Student: The starting design is a 91-residue minibinder against the transcriptional regulator TraM.

Target: MGYERNDTATDIDLRPIIGLLSNEPEQVVEILTVGAIKKHRTLVDRAERMFQVAHAGDRSDEKEPSDAHLAYLEATIEMHAQMSALTTLLNILGRTPKV

Starting binder: GMKELEKVLEEAAKKPPEEALKLLADMQQKIIKQLKEKVKTEPALGWLLDAARFQYRKIMHYLKNGTKGVNMKGVRETFAFVMSKALQFLN

This is the structural model for those sequences.
């Protein structure tokens, strides 16, 4: 029995975030949203730094994933997952907060 | 808007990697231009502009340095995600 991979795209389930915040006042959601905006900007910067490191010319080790490649993947995964949470917060808030 | 995104993604899936990346880059430039204008009145959307610019720089990196080994499905899915979010805030 070999490894079987499911590459079928699925919707991200954001209902737990919506449920978590369902009884929170607008001020709390705004504070969380402002923090998430600032966090996202740092995650983009980190993902771009890791992209540059992982693609800095030398690609001699094609047999095993490099530490730089894994770091790039990890930073990029974190950035996109957080972006989904951020956009959910913005939808709940219903407006763009001042930062 | 979303109809244009769907058409671009469908066409990109049919093309060789370099042509696909050029098609994606062209649409991404249009959206970045619109986001730049939106940020003038909504500065808090700067995070979305940053995200779109990063994806554009990755695409341009692949065009400059060659497309061998590039995960084109991953590029198209990332493009679709970032662009769909950008379009939500541009409307």
């Amino acid at each position: 029995m070999g490894y079987e991979r499911n590459d079928t795209a699925t919707d991200i389930d954001l209902r737990p975030i919506i449920g978590l915040l369902s009884n929170e006042p607008e001020q709390v959601v705004e504070i969380l949203t402002v923090g998430a905006i600032k966090k996202h900007r740092t995650l983009v910067d980190r993902a771009e730094r890791m992209f540059q490191v992982a693609h800095a010319g030398d690609r001699s080790d094609e047999k095993e994933p490099s530490d730089a490649h894994l770091a790039y993947l990890e930073a990029t995964i974190e950035m996109h997952a957080q972006m989904s949470a951020l956009t959910t917060l913005l939808n709940i808030l219903g407006r763009t907060p001042k930062v | 808007g979303m109809k244009e995104l769907e058409k671009v993604l469908e066409e990109a899936a049919k093309k060789p990697p370099e042509e696909a990346l050029k098609l994606l880059a062209d649409m991404q430039q249009k959206i970045i231009k619109q986001l730049k204008e939106k940020v003038k009145t909504e500065p808090a959307l700067g995070w979305l502009l940053d995200a779109a610019r990063f994806q554009y720089r990755k695409i341009m990196h692949y065009l400059k340095n060659g497309t061998k080994g590039v995960n084109m499905k991953g590029v198209r899915e990332t493009f679709a995600f970032v662009m769909s979010k950008a379009l939500q805030f541009l409307n």

How does it sit on the target?

Tutor: Mainly through its helices 3 and 4. Binder W47 lies among target I37, H40, R41, M83, L86, T87 and L90, while binder F54, K58, H61 and Y62 gather around target F51. These structures and all the outcomes are computed, not measured, and may be mistaken. Each trial modifies the reference, meaning the best design so far, and is compared with it.

Student: What does K68A do?

Tutor: The modelled interface is essentially unchanged, so the start remains the reference. Neither lysine nor alanine at this loop position keeps in contact with the target.

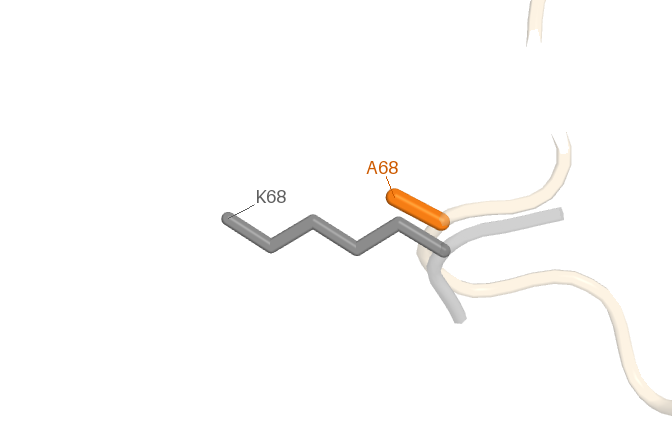
K68A has no target residue near enough to draw; close-ups show old side chains in gray, new ones in orange and target residues in blue. Here and below, any dashes link polar atoms that lie close in one sampled model; the text follows the consensus of the predictions, so the two can differ.

Student: And F54G?

Tutor: It is expected to hurt greatly. The phenylalanine on helix 3 rests against target V44, A47, E48, F51 and M79; with glycine, the binder cannot be placed reliably. Losing the ring probably leaves a cavity, and glycine may also loosen the helix.

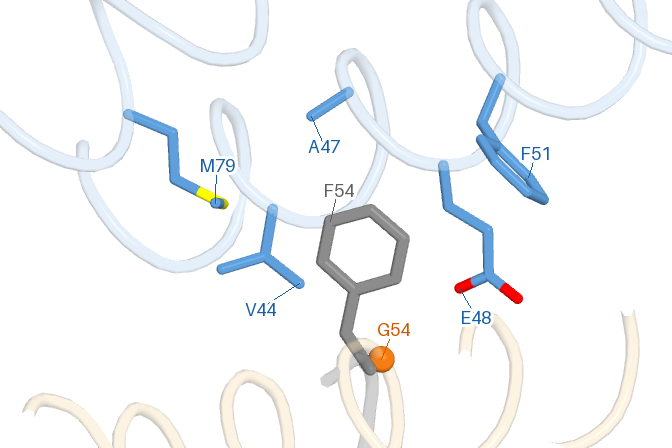
F54G beside target V44, A47, E48, F51 and M79.

Student: How does A44F fare?

Tutor: It is computed to be unfavorable. On helix 3, alanine touches target V99, whereas phenylalanine reaches target I37, L90, T96 and P97. Binder E42 loses its hydrogen bond to target T96, so the ring may crowd this corner.

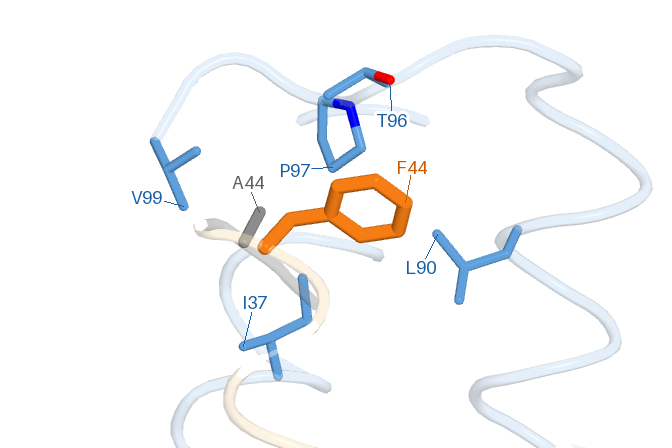
A44F with target I37, L90, T96, P97 and V99.

Student: What about E42T/T78Q?

Tutor: The modelled interface improves, and this becomes the reference. Binder loop residue 42 trades a hydrogen bond to target T96 for packing against it. On helix 4, glutamine settles against target H80, which threonine only grazes, and binder Q88 gains a hydrogen bond to target N91. Glutamine's longer reach may matter, but neither substitution can be credited alone.

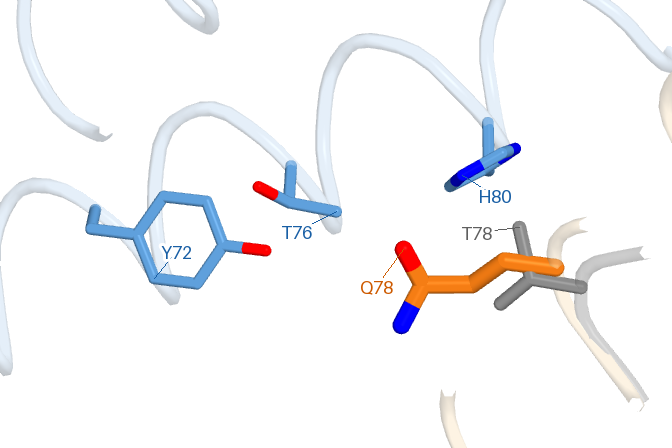
T78Q near target Y72, T76 and H80.

Student: And F54L/H61D?

Tutor: That pair is expected to hurt. Leucine retains target V44, E48 and M79 but loses A47 and F51; aspartate, further along helix 3, retains target F51 but loses H55. Thinner coverage of this patch may outweigh packing gained elsewhere, though the two substitutions can't be separated.

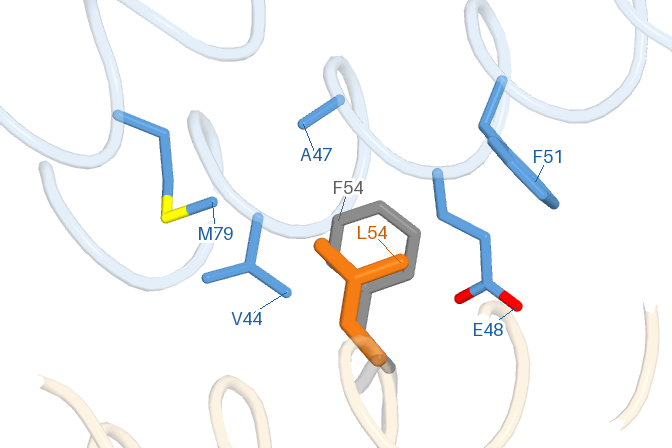
F54L among target V44, A47, E48, F51 and M79.

Student: What happens with K58I?

Tutor: The modelled interface deteriorates sharply. Lysine lies against target F51 and hydrogen-bonds to target Y72, while isoleucine yields no dependable binding arrangement. The site seems to suit a flexible carbon chain with a polar tip.

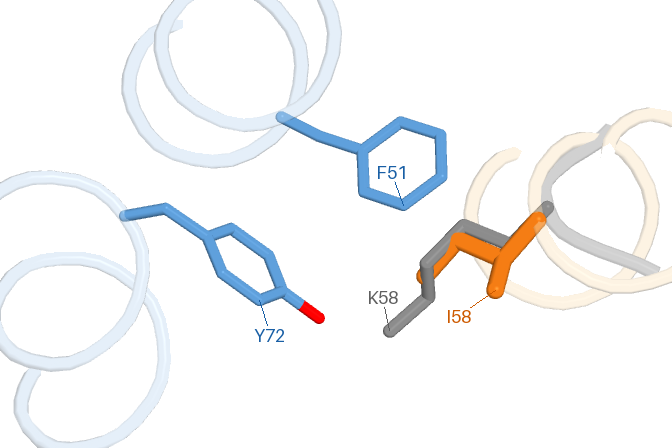
K58I with target F51 and Y72.

Student: How about Q78F?

Tutor: It is computed to be strongly unfavorable. The ring keeps target H80 and adds M79, but binder W47, F81 and K85 lose target R41, H80 and M83, respectively. Its bulk may disturb the surrounding fit, even though binder W47 gains target T87.

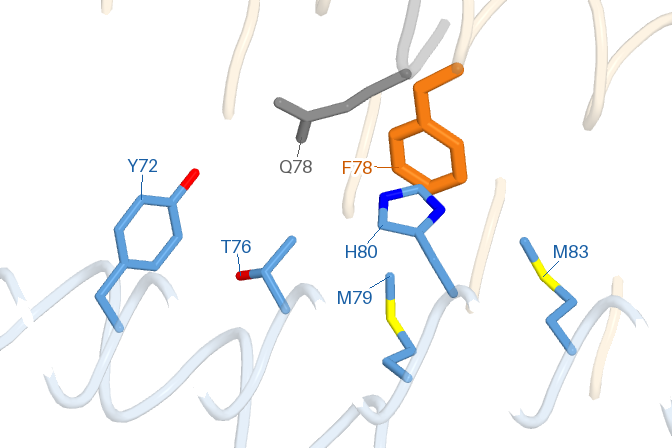
Q78F near target Y72, T76, M79, H80 and M83.

Student: What comes of W47H/K85L?

Tutor: Together they are expected to hurt badly. Histidine holds target H40 and L86 but gives up tryptophan's contacts with I37, R41, M83 and L90. On helix 4, leucine meets target M83 and T87 just as lysine does. That suggests the smaller, more polar ring poorly suits a largely hydrophobic patch, although K85L could contribute.

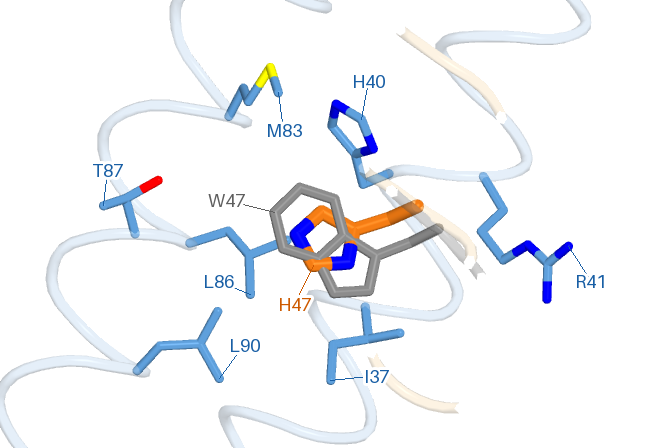
W47H among target I37, H40, R41, M83, L86, T87 and L90.

Student: What is the effect of Y62M?

Tutor: The modelled interface deteriorates. Tyrosine on helix 3 leans on target F51, whereas methionine finds no lasting contact, and binder K58 loses its hydrogen bond to target Y72. The rigid ring may both cover F51 and steady the nearby lysine.

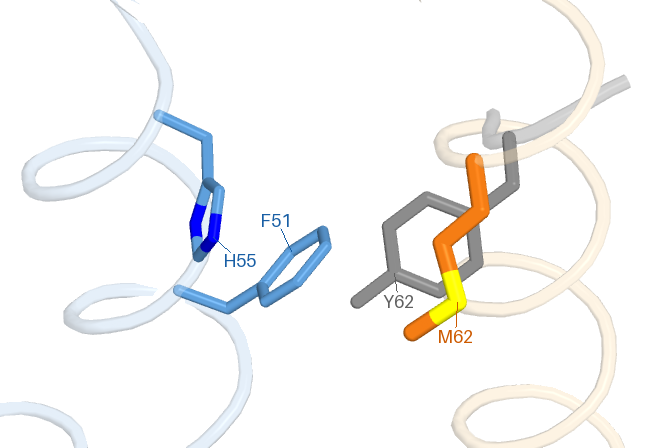
Y62M with target F51 and H55.

Student: And W47F?

Tutor: This is expected to help, and it joins the reference. Phenylalanine keeps target H40, M83, L86 and L90, drops I37 and R41, and adds T87. Elsewhere, binder Q78 gains a hydrogen bond to target H80, and binder A44 and F89 reach target P97 and T87, respectively. A compact nonpolar ring may let the helices seat better.

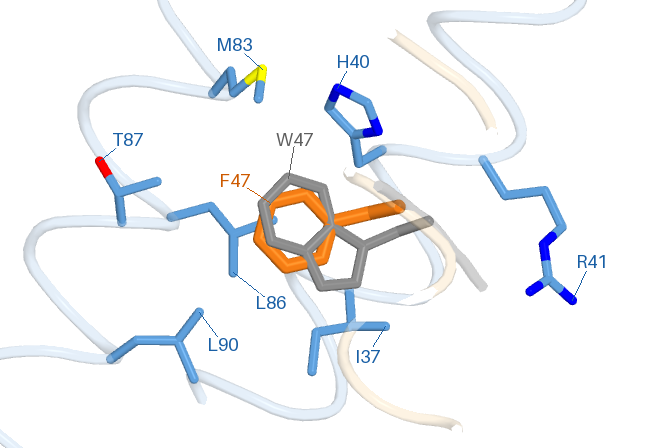
W47F among target I37, H40, R41, M83, L86, T87 and L90.

Student: How does F47L compare?

Tutor: It is computed to be unfavorable. Leucine still meets target H40, M83 and L86 but misses T87 and L90, and the hydrogen bond from binder Q78 to target H80 disappears. Being hydrophobic seems insufficient here without a ring's reach and flat shape.

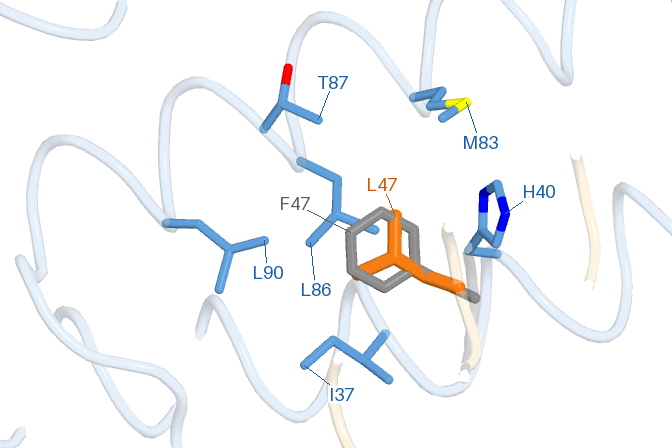
F47L among target I37, H40, M83, L86, T87 and L90.

Student: What about Q28A?

Tutor: The modelled interface improves, making this the new reference. Neither side chain at this helix 2 position stays in touch with the target. Elsewhere, binder F47 picks up target I37 and R41 but loses T87, binder L48 meets target M83, and binder A44 and K85 lose target P97 and M83, respectively. Alanine favors helices, so the effect may be indirect; the contacts don't establish a cause.

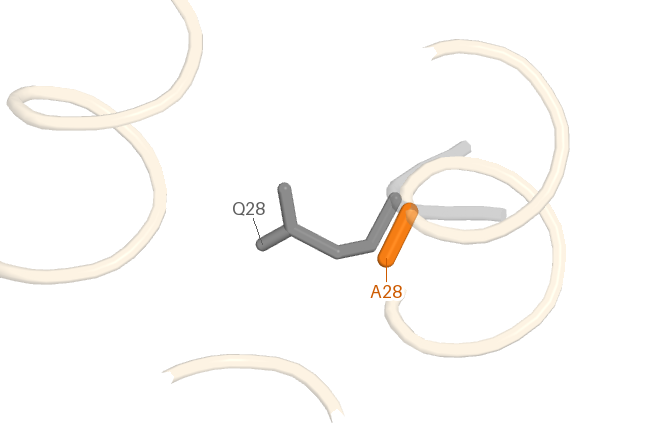
Q28A, with no target residue near enough to draw.

Student: And H61Y?

Tutor: It is expected to make little difference, and the reference keeps histidine. Both rings touch target F51; tyrosine also rests against target H55 and hydrogen-bonds to its backbone. Those additions bring no clear predicted benefit.

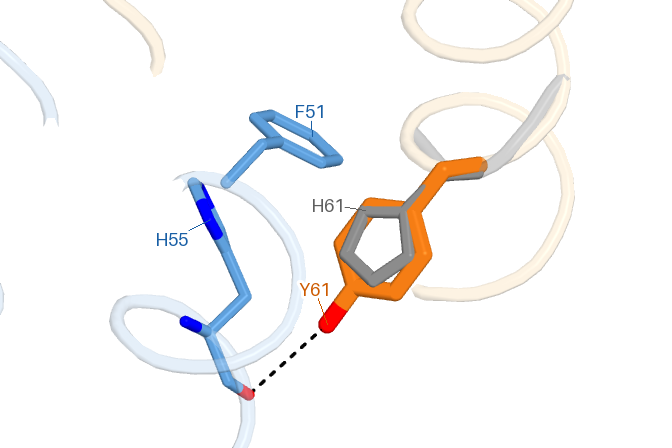
H61Y with target F51 and H55.

Student: How does L45S/F89Y fare?

Tutor: The pair is computed to be highly unfavorable. On helix 3, serine gives up leucine's contact with target T96. On helix 4, tyrosine keeps target L90 but loses T87. Binder K85 also replaces L48 against target M83. Both substitutions put a hydroxyl on a nonpolar site, which may be costly to bury, but either could be responsible.

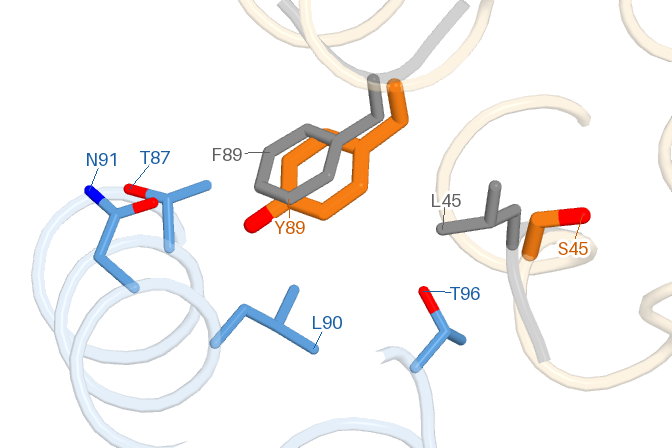
L45S/F89Y near target T87, L90, N91 and T96.

Student: What does L48Y do?

Tutor: It is expected to hurt. Leucine and tyrosine both touch target M83 from helix 3, but binder F89 loses target T87, while binder K85 regains target M83. Perhaps the larger, more polar side chain shifts helix 4.

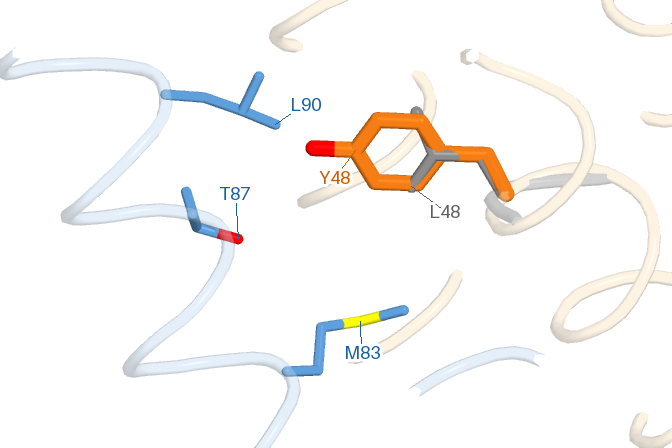
L48Y near target M83, T87 and L90.

Student: And Q55F?

Tutor: Here the modelled interface deteriorates. Glutamine on helix 3 just brushes target H80, and phenylalanine makes no consistent contact. Binder F47 and L48 lose target R41 and M83, respectively, although binder K85 gains target M83 and binder Q88 hydrogen-bonds to target N91. The ring may unsettle its neighbors.

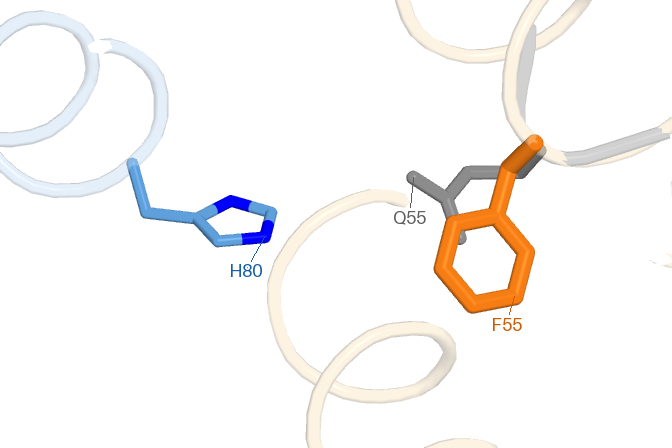
Q55F near target H80.

Student: Which design is best overall?

Tutor: The one carrying Q28A/E42T/W47F/T78Q. It is predicted to be far better than the start, with a confidently modelled interface.

Final binder: GMKELEKVLEEAAKKPPEEALKLLADMAQKIIKQLKEKVKTTPALGFLLDAARFQYRKIMHYLKNGTKGVNMKGVREQFAFVMSKALQFLN

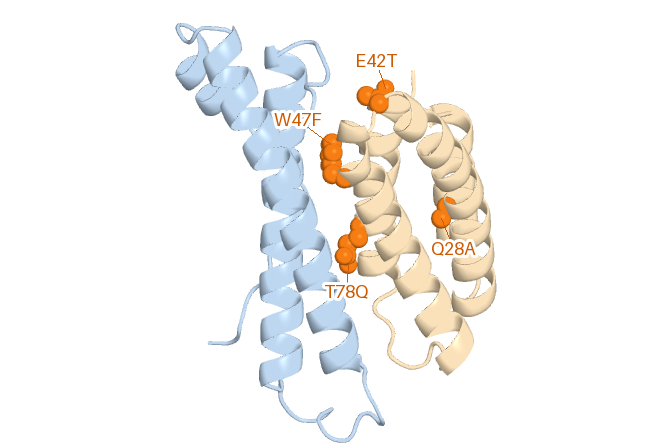
The whole final complex, with the target pale blue, the binder pale orange and the side chains that differ from the start as orange spheres.

Student: So what does TraM want from a binder?

Tutor: The predictions favor two phenylalanines on helix 3: binder F47 against the patch around target M83, L86 and L90, and binder F54 against target V44, F51 and M79. They also favor lysine at binder position 58, reaching target Y72, and tyrosine at 62, covering target F51; position 61 accepts histidine or tyrosine. On helix 4, glutamine at 78 suits target H80. Nonpolar binder L45 and F89 look worth keeping, though they are only varied together. Binder D50 and R57 form salt bridges with target R41 and E48, but their importance is untested.

The predictions argue against leucine at binder position 47, glycine at 54, isoleucine at 58, methionine at 62, and bulky rings at 44, 48, 55 or 78. Fit appears to matter more than touching additional target residues.